# An antibody Fv against ribosomal protein L23a

The starting design is an antibody Fv that meets its target, ribosomal protein L23a from Boreoeutheria, almost entirely through VH.

Target: MKKIEDNNTLVFIVDVKANKHQIKQTVKKLYDIDVAKVNTLIRPDGEKKAYVQLAPDYDALDVANKIGII

Starting design: VH: QVQLVQSGGEVKKPGASVKVSCKASGYDLLDYITSWVRQAPGQGLEWMGWILALFRKTNYEQKFQGRVTMTTDTSTGTAYMELRSLTSDDTAVYYCARSDPMFVDGNLVTYMDVWGQGTTVTVSS VL: DIQLTQSPDSLAVSLGERATINCKSSQSLFLSSRNRNLLAWYQQKPGQPPKLLIYWASTRASGVPDRFSGSGSGTDFTLTISSLQAEDVAVYYCQQYYSSPLTFGGGTKVDIK

Residues are numbered sequentially along each chain, without an antibody numbering scheme. All structures are predicted, and every change in binding reflects a model's assessment of the interface, not a measurement.

The site comprises a target strand (Phe12 to Val14), the loop that follows it, and a helix that includes Gln22 to Leu30. CDR-H1 lies against the loop and the near end of the helix, CDR-H2 spans strand and helix, and CDR-H3 covers the helix's far end. Each candidate is compared with its parent, the best design up to that point.

## CDR-H2 and the target strand

VH R56H is favored by the calculation and becomes the parent. Arg56 only grazes target Asp15 and Glu47, whereas His56 lies against Asp15 and hydrogen-bonds to it. VH Leu54 also gains contact with target Val14. The compact ring probably places a hydrogen-bonding group more accurately than the long, flexible arginine.

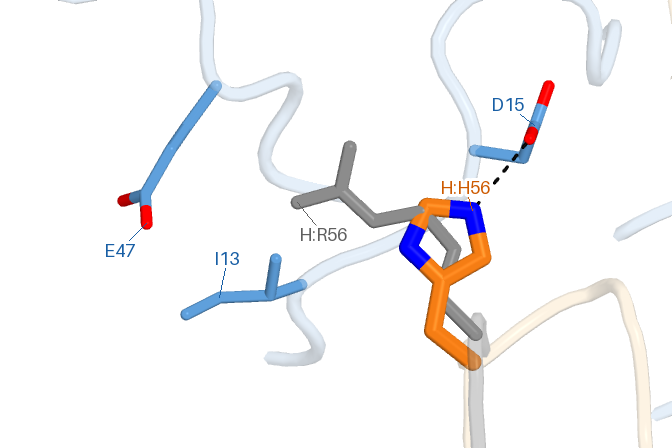
VH R56H near target Ile13, Asp15 and Glu47, with the old side chain gray, the new one orange and target residues blue. Throughout, dashed lines are the polar contacts of just the one model drawn; some don't hold up in repeat predictions, and the text doesn't count them.

VH L30Y/F55S is expected to be a much weaker binder. In the parent, VH Leu30 rests on target Asp15, Lys17, Ala18 and Gln22, while VH Phe55 covers target Phe12, Val14 and Leu30. With both nonpolar contacts altered, no reliable pose emerges, and the two effects cannot be separated.

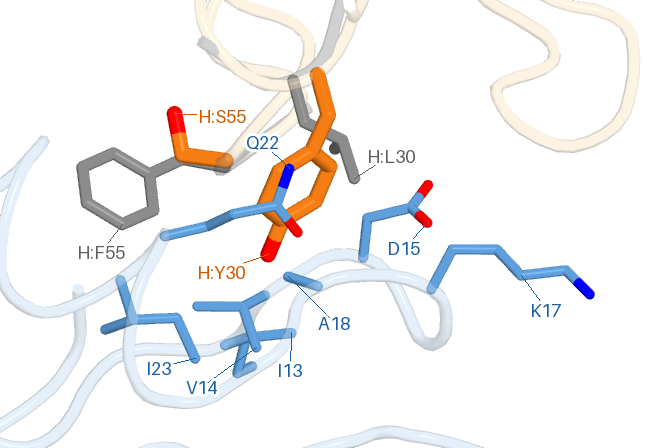
VH L30Y/F55S, laid onto the parent's pose, near target Ile13 to Asp15, Lys17, Ala18, Gln22 and Ile23.

The calculation strongly disfavors VH F55Y. Adding a single hydroxyl to the ring leaves the model unable to place the Fv with confidence. The hydrophobic patch formed by target Phe12, Val14 and Leu30 plausibly offers that hydroxyl neither room nor a partner.

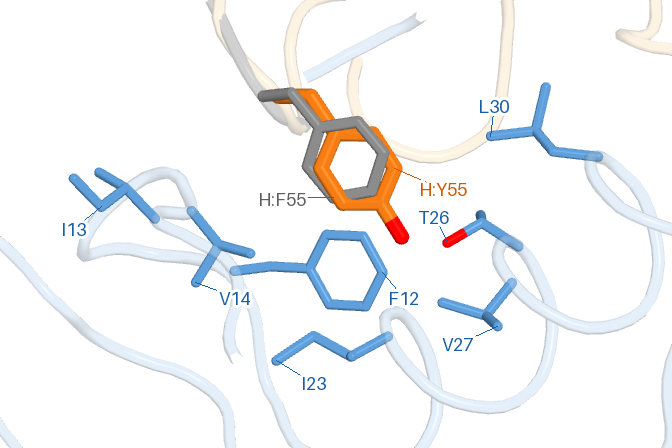
VH F55Y among target Phe12, Ile13, Val14, Ile23, Thr26, Val27 and Leu30.

## The helix and the loop before it

VH P101W is expected to bind more weakly. Pro101 touches target Lys29; tryptophan spreads over Thr26, Lys29 and Leu30 and forms a backbone hydrogen bond with Lys29. CDR-H2 gains contacts too, but VH Phe103 loses its main-chain hydrogen bond to target Leu30 and its contact with Tyr31. The bulky indole may displace CDR-H3, costing more than the added surface returns.

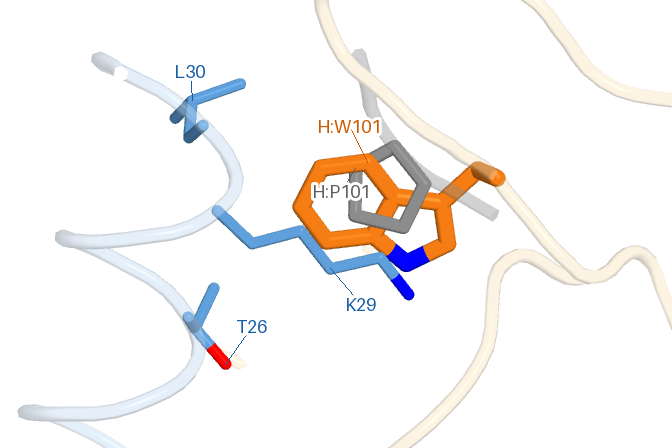
VH P101W beside target Thr26, Lys29 and Leu30.

VH L30F/F55L, which exchanges an aliphatic and an aromatic side chain, is heavily disfavored by the calculation. No dependable pose replaces the parent's contacts with the target loop and strand. Both positions remain hydrophobic, suggesting that shape matters at one or both.

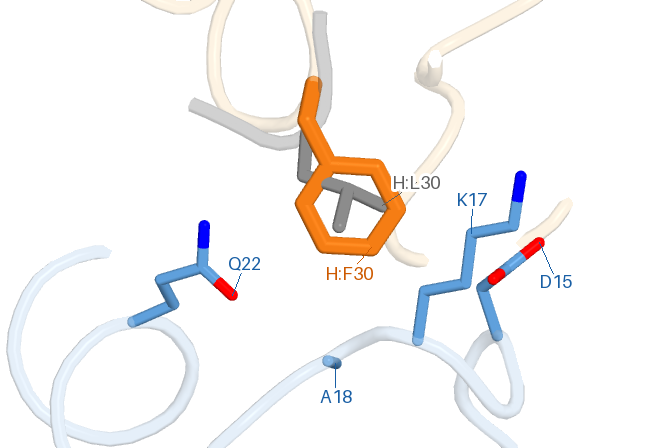
The VH L30F edit beside target Asp15, Lys17, Ala18 and Gln22.

A weaker binder is expected from VH L30M. Methionine keeps leucine's contacts with target Asp15, Lys17 and Ala18 but misses Gln22, and VH Phe103 slips off target Tyr31. Branched leucine seems to bridge loop and helix better than an unbranched chain.

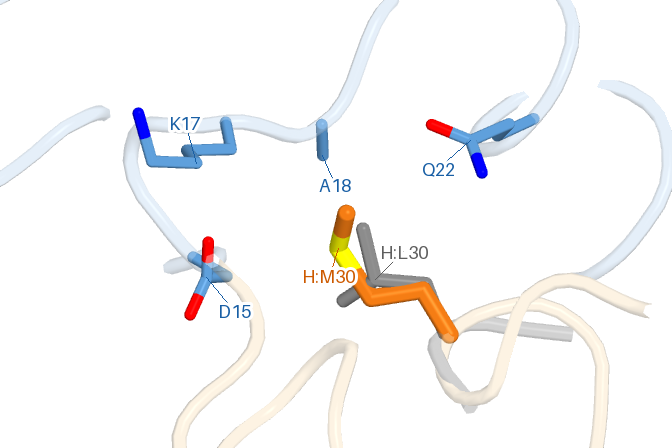
VH L30M beside target Asp15, Lys17, Ala18 and Gln22.

Combining VH D28N with VL R34M gives a candidate expected to bind far more weakly. In the parent, VH Asp28 hydrogen-bonds to target Gln22 and VL Arg34 brushes target Asp32. Each edit removes a charge, but without a trustworthy pose the contacts cannot explain the loss.

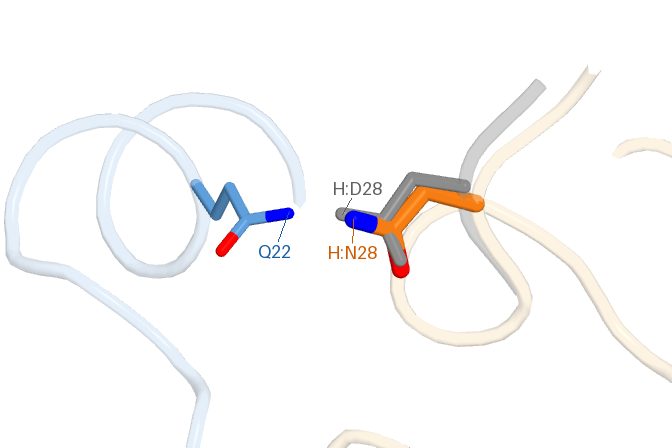
The VH D28N edit beside target Gln22.

## The hydrophobic patch and its rim

The calculation disfavors VH F55I. Where phenylalanine sits firmly on target Phe12, Val14 and Leu30, isoleucine only skims Ile13, Val14 and Tyr31. VH Leu54 also loses target Val14, and a new salt bridge from VL Arg34 to target Asp32 does not compensate. Isoleucine appears too short to fill the patch.

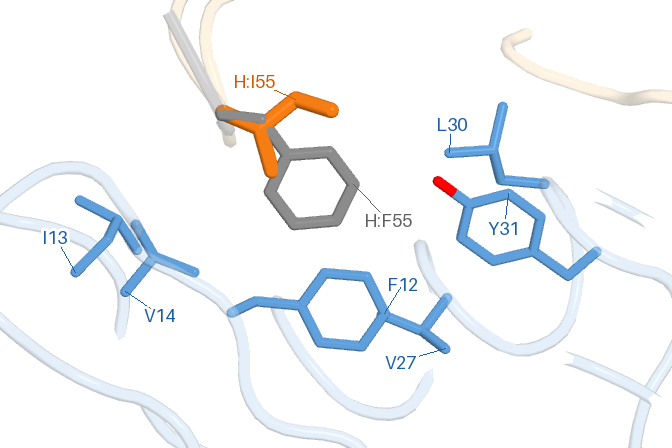
VH F55I near target Phe12, Ile13, Val14, Val27, Leu30 and Tyr31.

VH D31N/F55V is expected to be a far weaker binder. VH Asp31 lies only loosely against the helix, and asparagine there gains a hydrogen bond to target Thr26. Valine, however, scarcely reaches target Phe12, Ile13 and Val14, while VH Leu54 loses target Val14 and VH Pro101 loses target Lys29. An underfilled patch is a likely cause, though the edits are not separated.

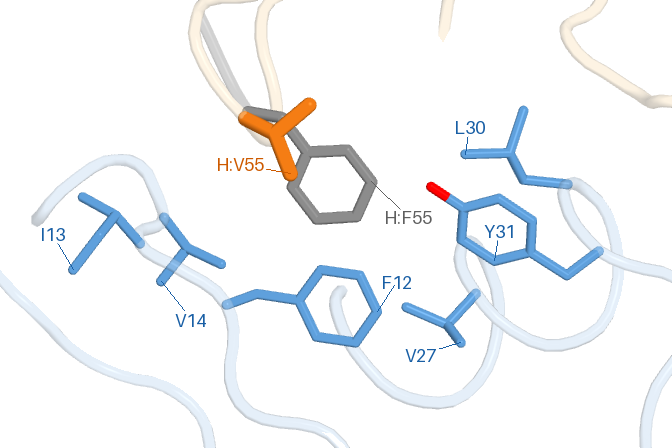
The VH F55V edit near target Phe12, Ile13, Val14, Val27, Leu30 and Tyr31.

VH D31G with VL R34Q leaves predicted binding about unchanged, so the parent stays. VH Gly31 trades aspartate's faint helix contacts for a backbone hydrogen bond with target Lys29, and VL Gln34 drops arginine's slight contact with target Asp32. VH Leu30 loses target Lys17, and VH Pro101 loses target Lys29. Neither original side chain seems essential in this parent.

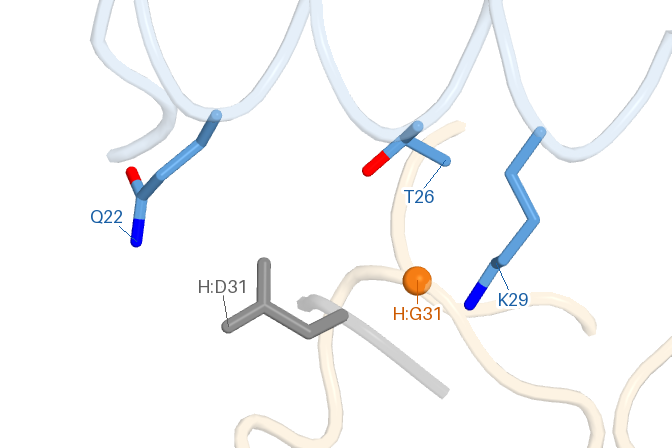
The VH D31G edit beside target Gln22, Thr26 and Lys29.

VH L30S is strongly disfavored by the calculation. No convincing pose is found. Small, polar serine presumably cannot supply the surface that leucine lays across target Asp15, Lys17, Ala18 and Gln22.

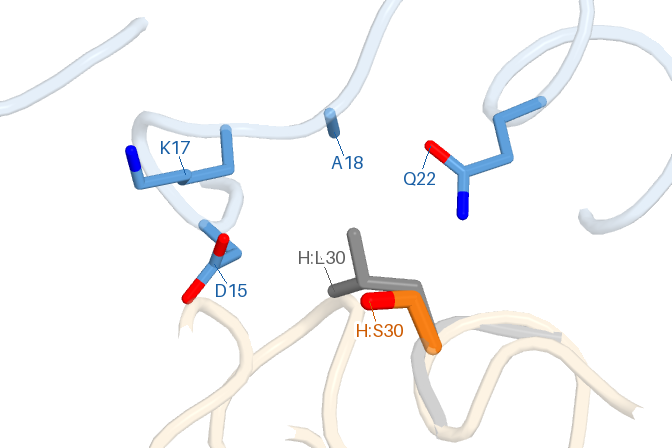
VH L30S beside target Asp15, Lys17, Ala18 and Gln22.

## CDR-H3 and CDR-H2 along the helix

VH F103G is expected to be a stronger binder and is carried forward. The ring's contacts with target Tyr31 and Ile67 disappear, while the main-chain hydrogen bond to target Leu30 survives. VH Leu54 also loses target Val14, and VH Pro101 target Lys29, so the contacts do not explain the gain. Glycine may let the loop form its backbone bond with less strain.

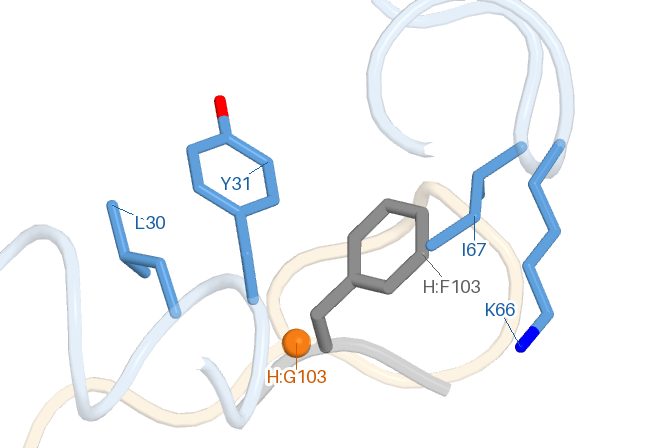
VH F103G near target Leu30, Tyr31, Lys66 and Ile67.

The calculation disfavors VH D28H/F55I by a wide margin. Histidine merely brushes target Gln22, to which VH Asp28 was hydrogen-bonded, and VH Asp31 loses the bond it makes to Gln22 in this parent. Isoleucine again only grazes the target strand. VH Thr74 picks up target Lys17, apparently a poor exchange for loosening two regions at once.

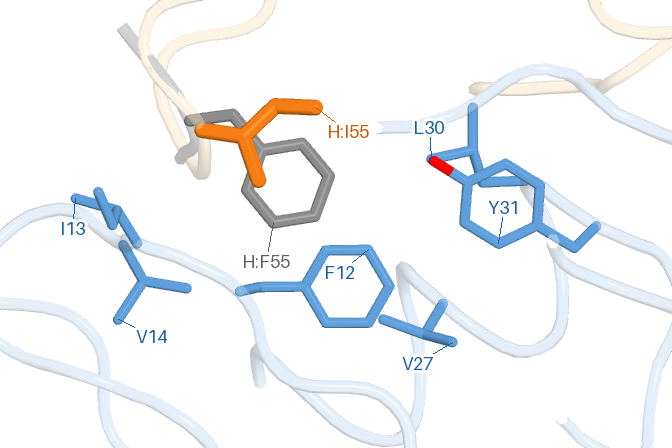
The VH F55I edit near target Phe12, Ile13, Val14, Val27, Leu30 and Tyr31.

With VH D100N, expected binding is essentially the same, and the parent is retained. Aspartate's salt bridge to target Lys29 gives way to a glancing contact. The ion pair seems to add little, as is common where water competes for both charges.

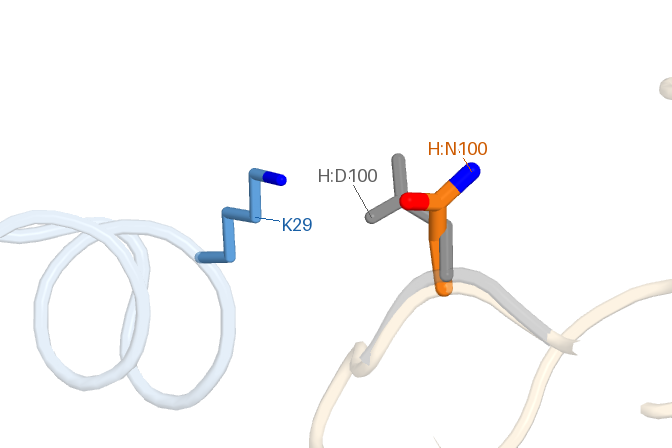
VH D100N beside target Lys29.

VH L54I/D105T is favored by the calculation and becomes the parent. Ile54 preserves leucine's main-chain hydrogen bond to target Asp15 and its packing against Ile23 and Thr26, while adding Ala18 and Gln22. VH position 105 makes no lasting target contact as either residue. Isoleucine's broader fit is a plausible explanation, but an indirect contribution from D105T cannot be excluded.

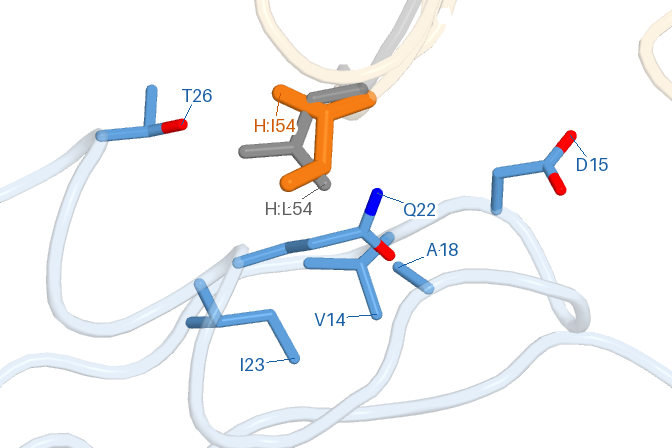
The VH L54I edit among target Val14, Asp15, Ala18, Gln22, Ile23 and Thr26.

Much weaker binding is expected of VH I54V/F55R, which is not kept. Valine shortens the side chain lying against the target helix, and arginine brings a charge where phenylalanine covers target Phe12, Val14, Thr26 and Leu30. The pose becomes uncertain; a charge on that patch is the likelier culprit, although neither edit is tested alone.

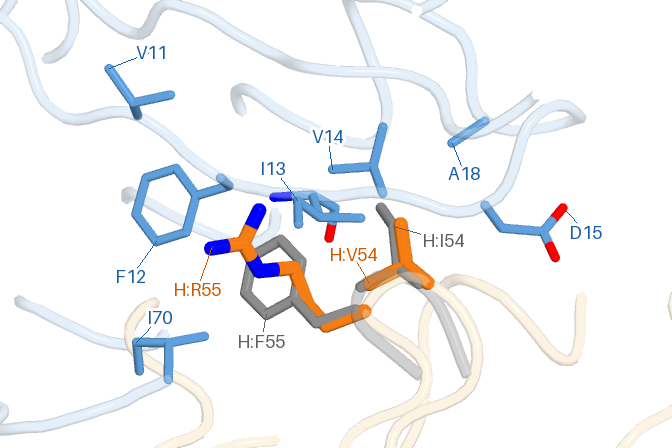
VH I54V/F55R, laid onto the parent's pose, near target Val11 to Asp15, Ala18 and Ile70.

## The interface as a whole

The best design carries VH L54I/R56H/F103G/D105T. Its interface is predicted with confidence, and it is expected to be a much stronger binder than the start.

Final design: VH: QVQLVQSGGEVKKPGASVKVSCKASGYDLLDYITSWVRQAPGQGLEWMGWILAIFHKTNYEQKFQGRVTMTTDTSTGTAYMELRSLTSDDTAVYYCARSDPMGVTGNLVTYMDVWGQGTTVTVSS VL: DIQLTQSPDSLAVSLGERATINCKSSQSLFLSSRNRNLLAWYQQKPGQPPKLLIYWASTRASGVPDRFSGSGSGTDFTLTISSLQAEDVAVYYCQQYYSSPLTFGGGTKVDIK

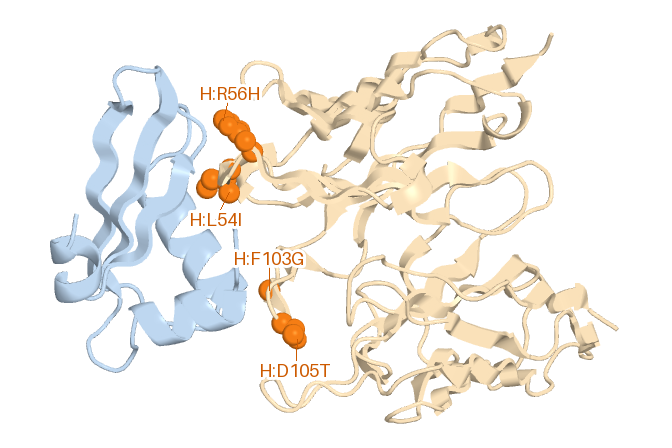
The final complex, with the target pale blue, the binder pale orange and side chains that differ from the start as orange spheres.

The predictions favor two closely fitted nonpolar anchors: VH Phe55 on target Phe12, Val14 and Leu30, and VH Leu30 between the target loop and Gln22. Every candidate altering either is disfavored, so smaller or more polar residues, and even similar hydrophobic ones, are best avoided there.

Around these anchors, the calculation prefers histidine at VH 56 to hydrogen-bond with target Asp15, and isoleucine at VH 54 against the helix, tested only alongside Thr105. It also supports keeping VH Asp28 on target Gln22, though that evidence comes from paired edits.

In CDR-H3, the predictions favor little bulk: proline over tryptophan at VH 101, and glycine over phenylalanine at VH 103. The charge at VH 100 appears dispensable. What seems worth protecting is the pair of main-chain hydrogen bonds, from VH 54 to target Asp15 and from VH 103 to target Leu30.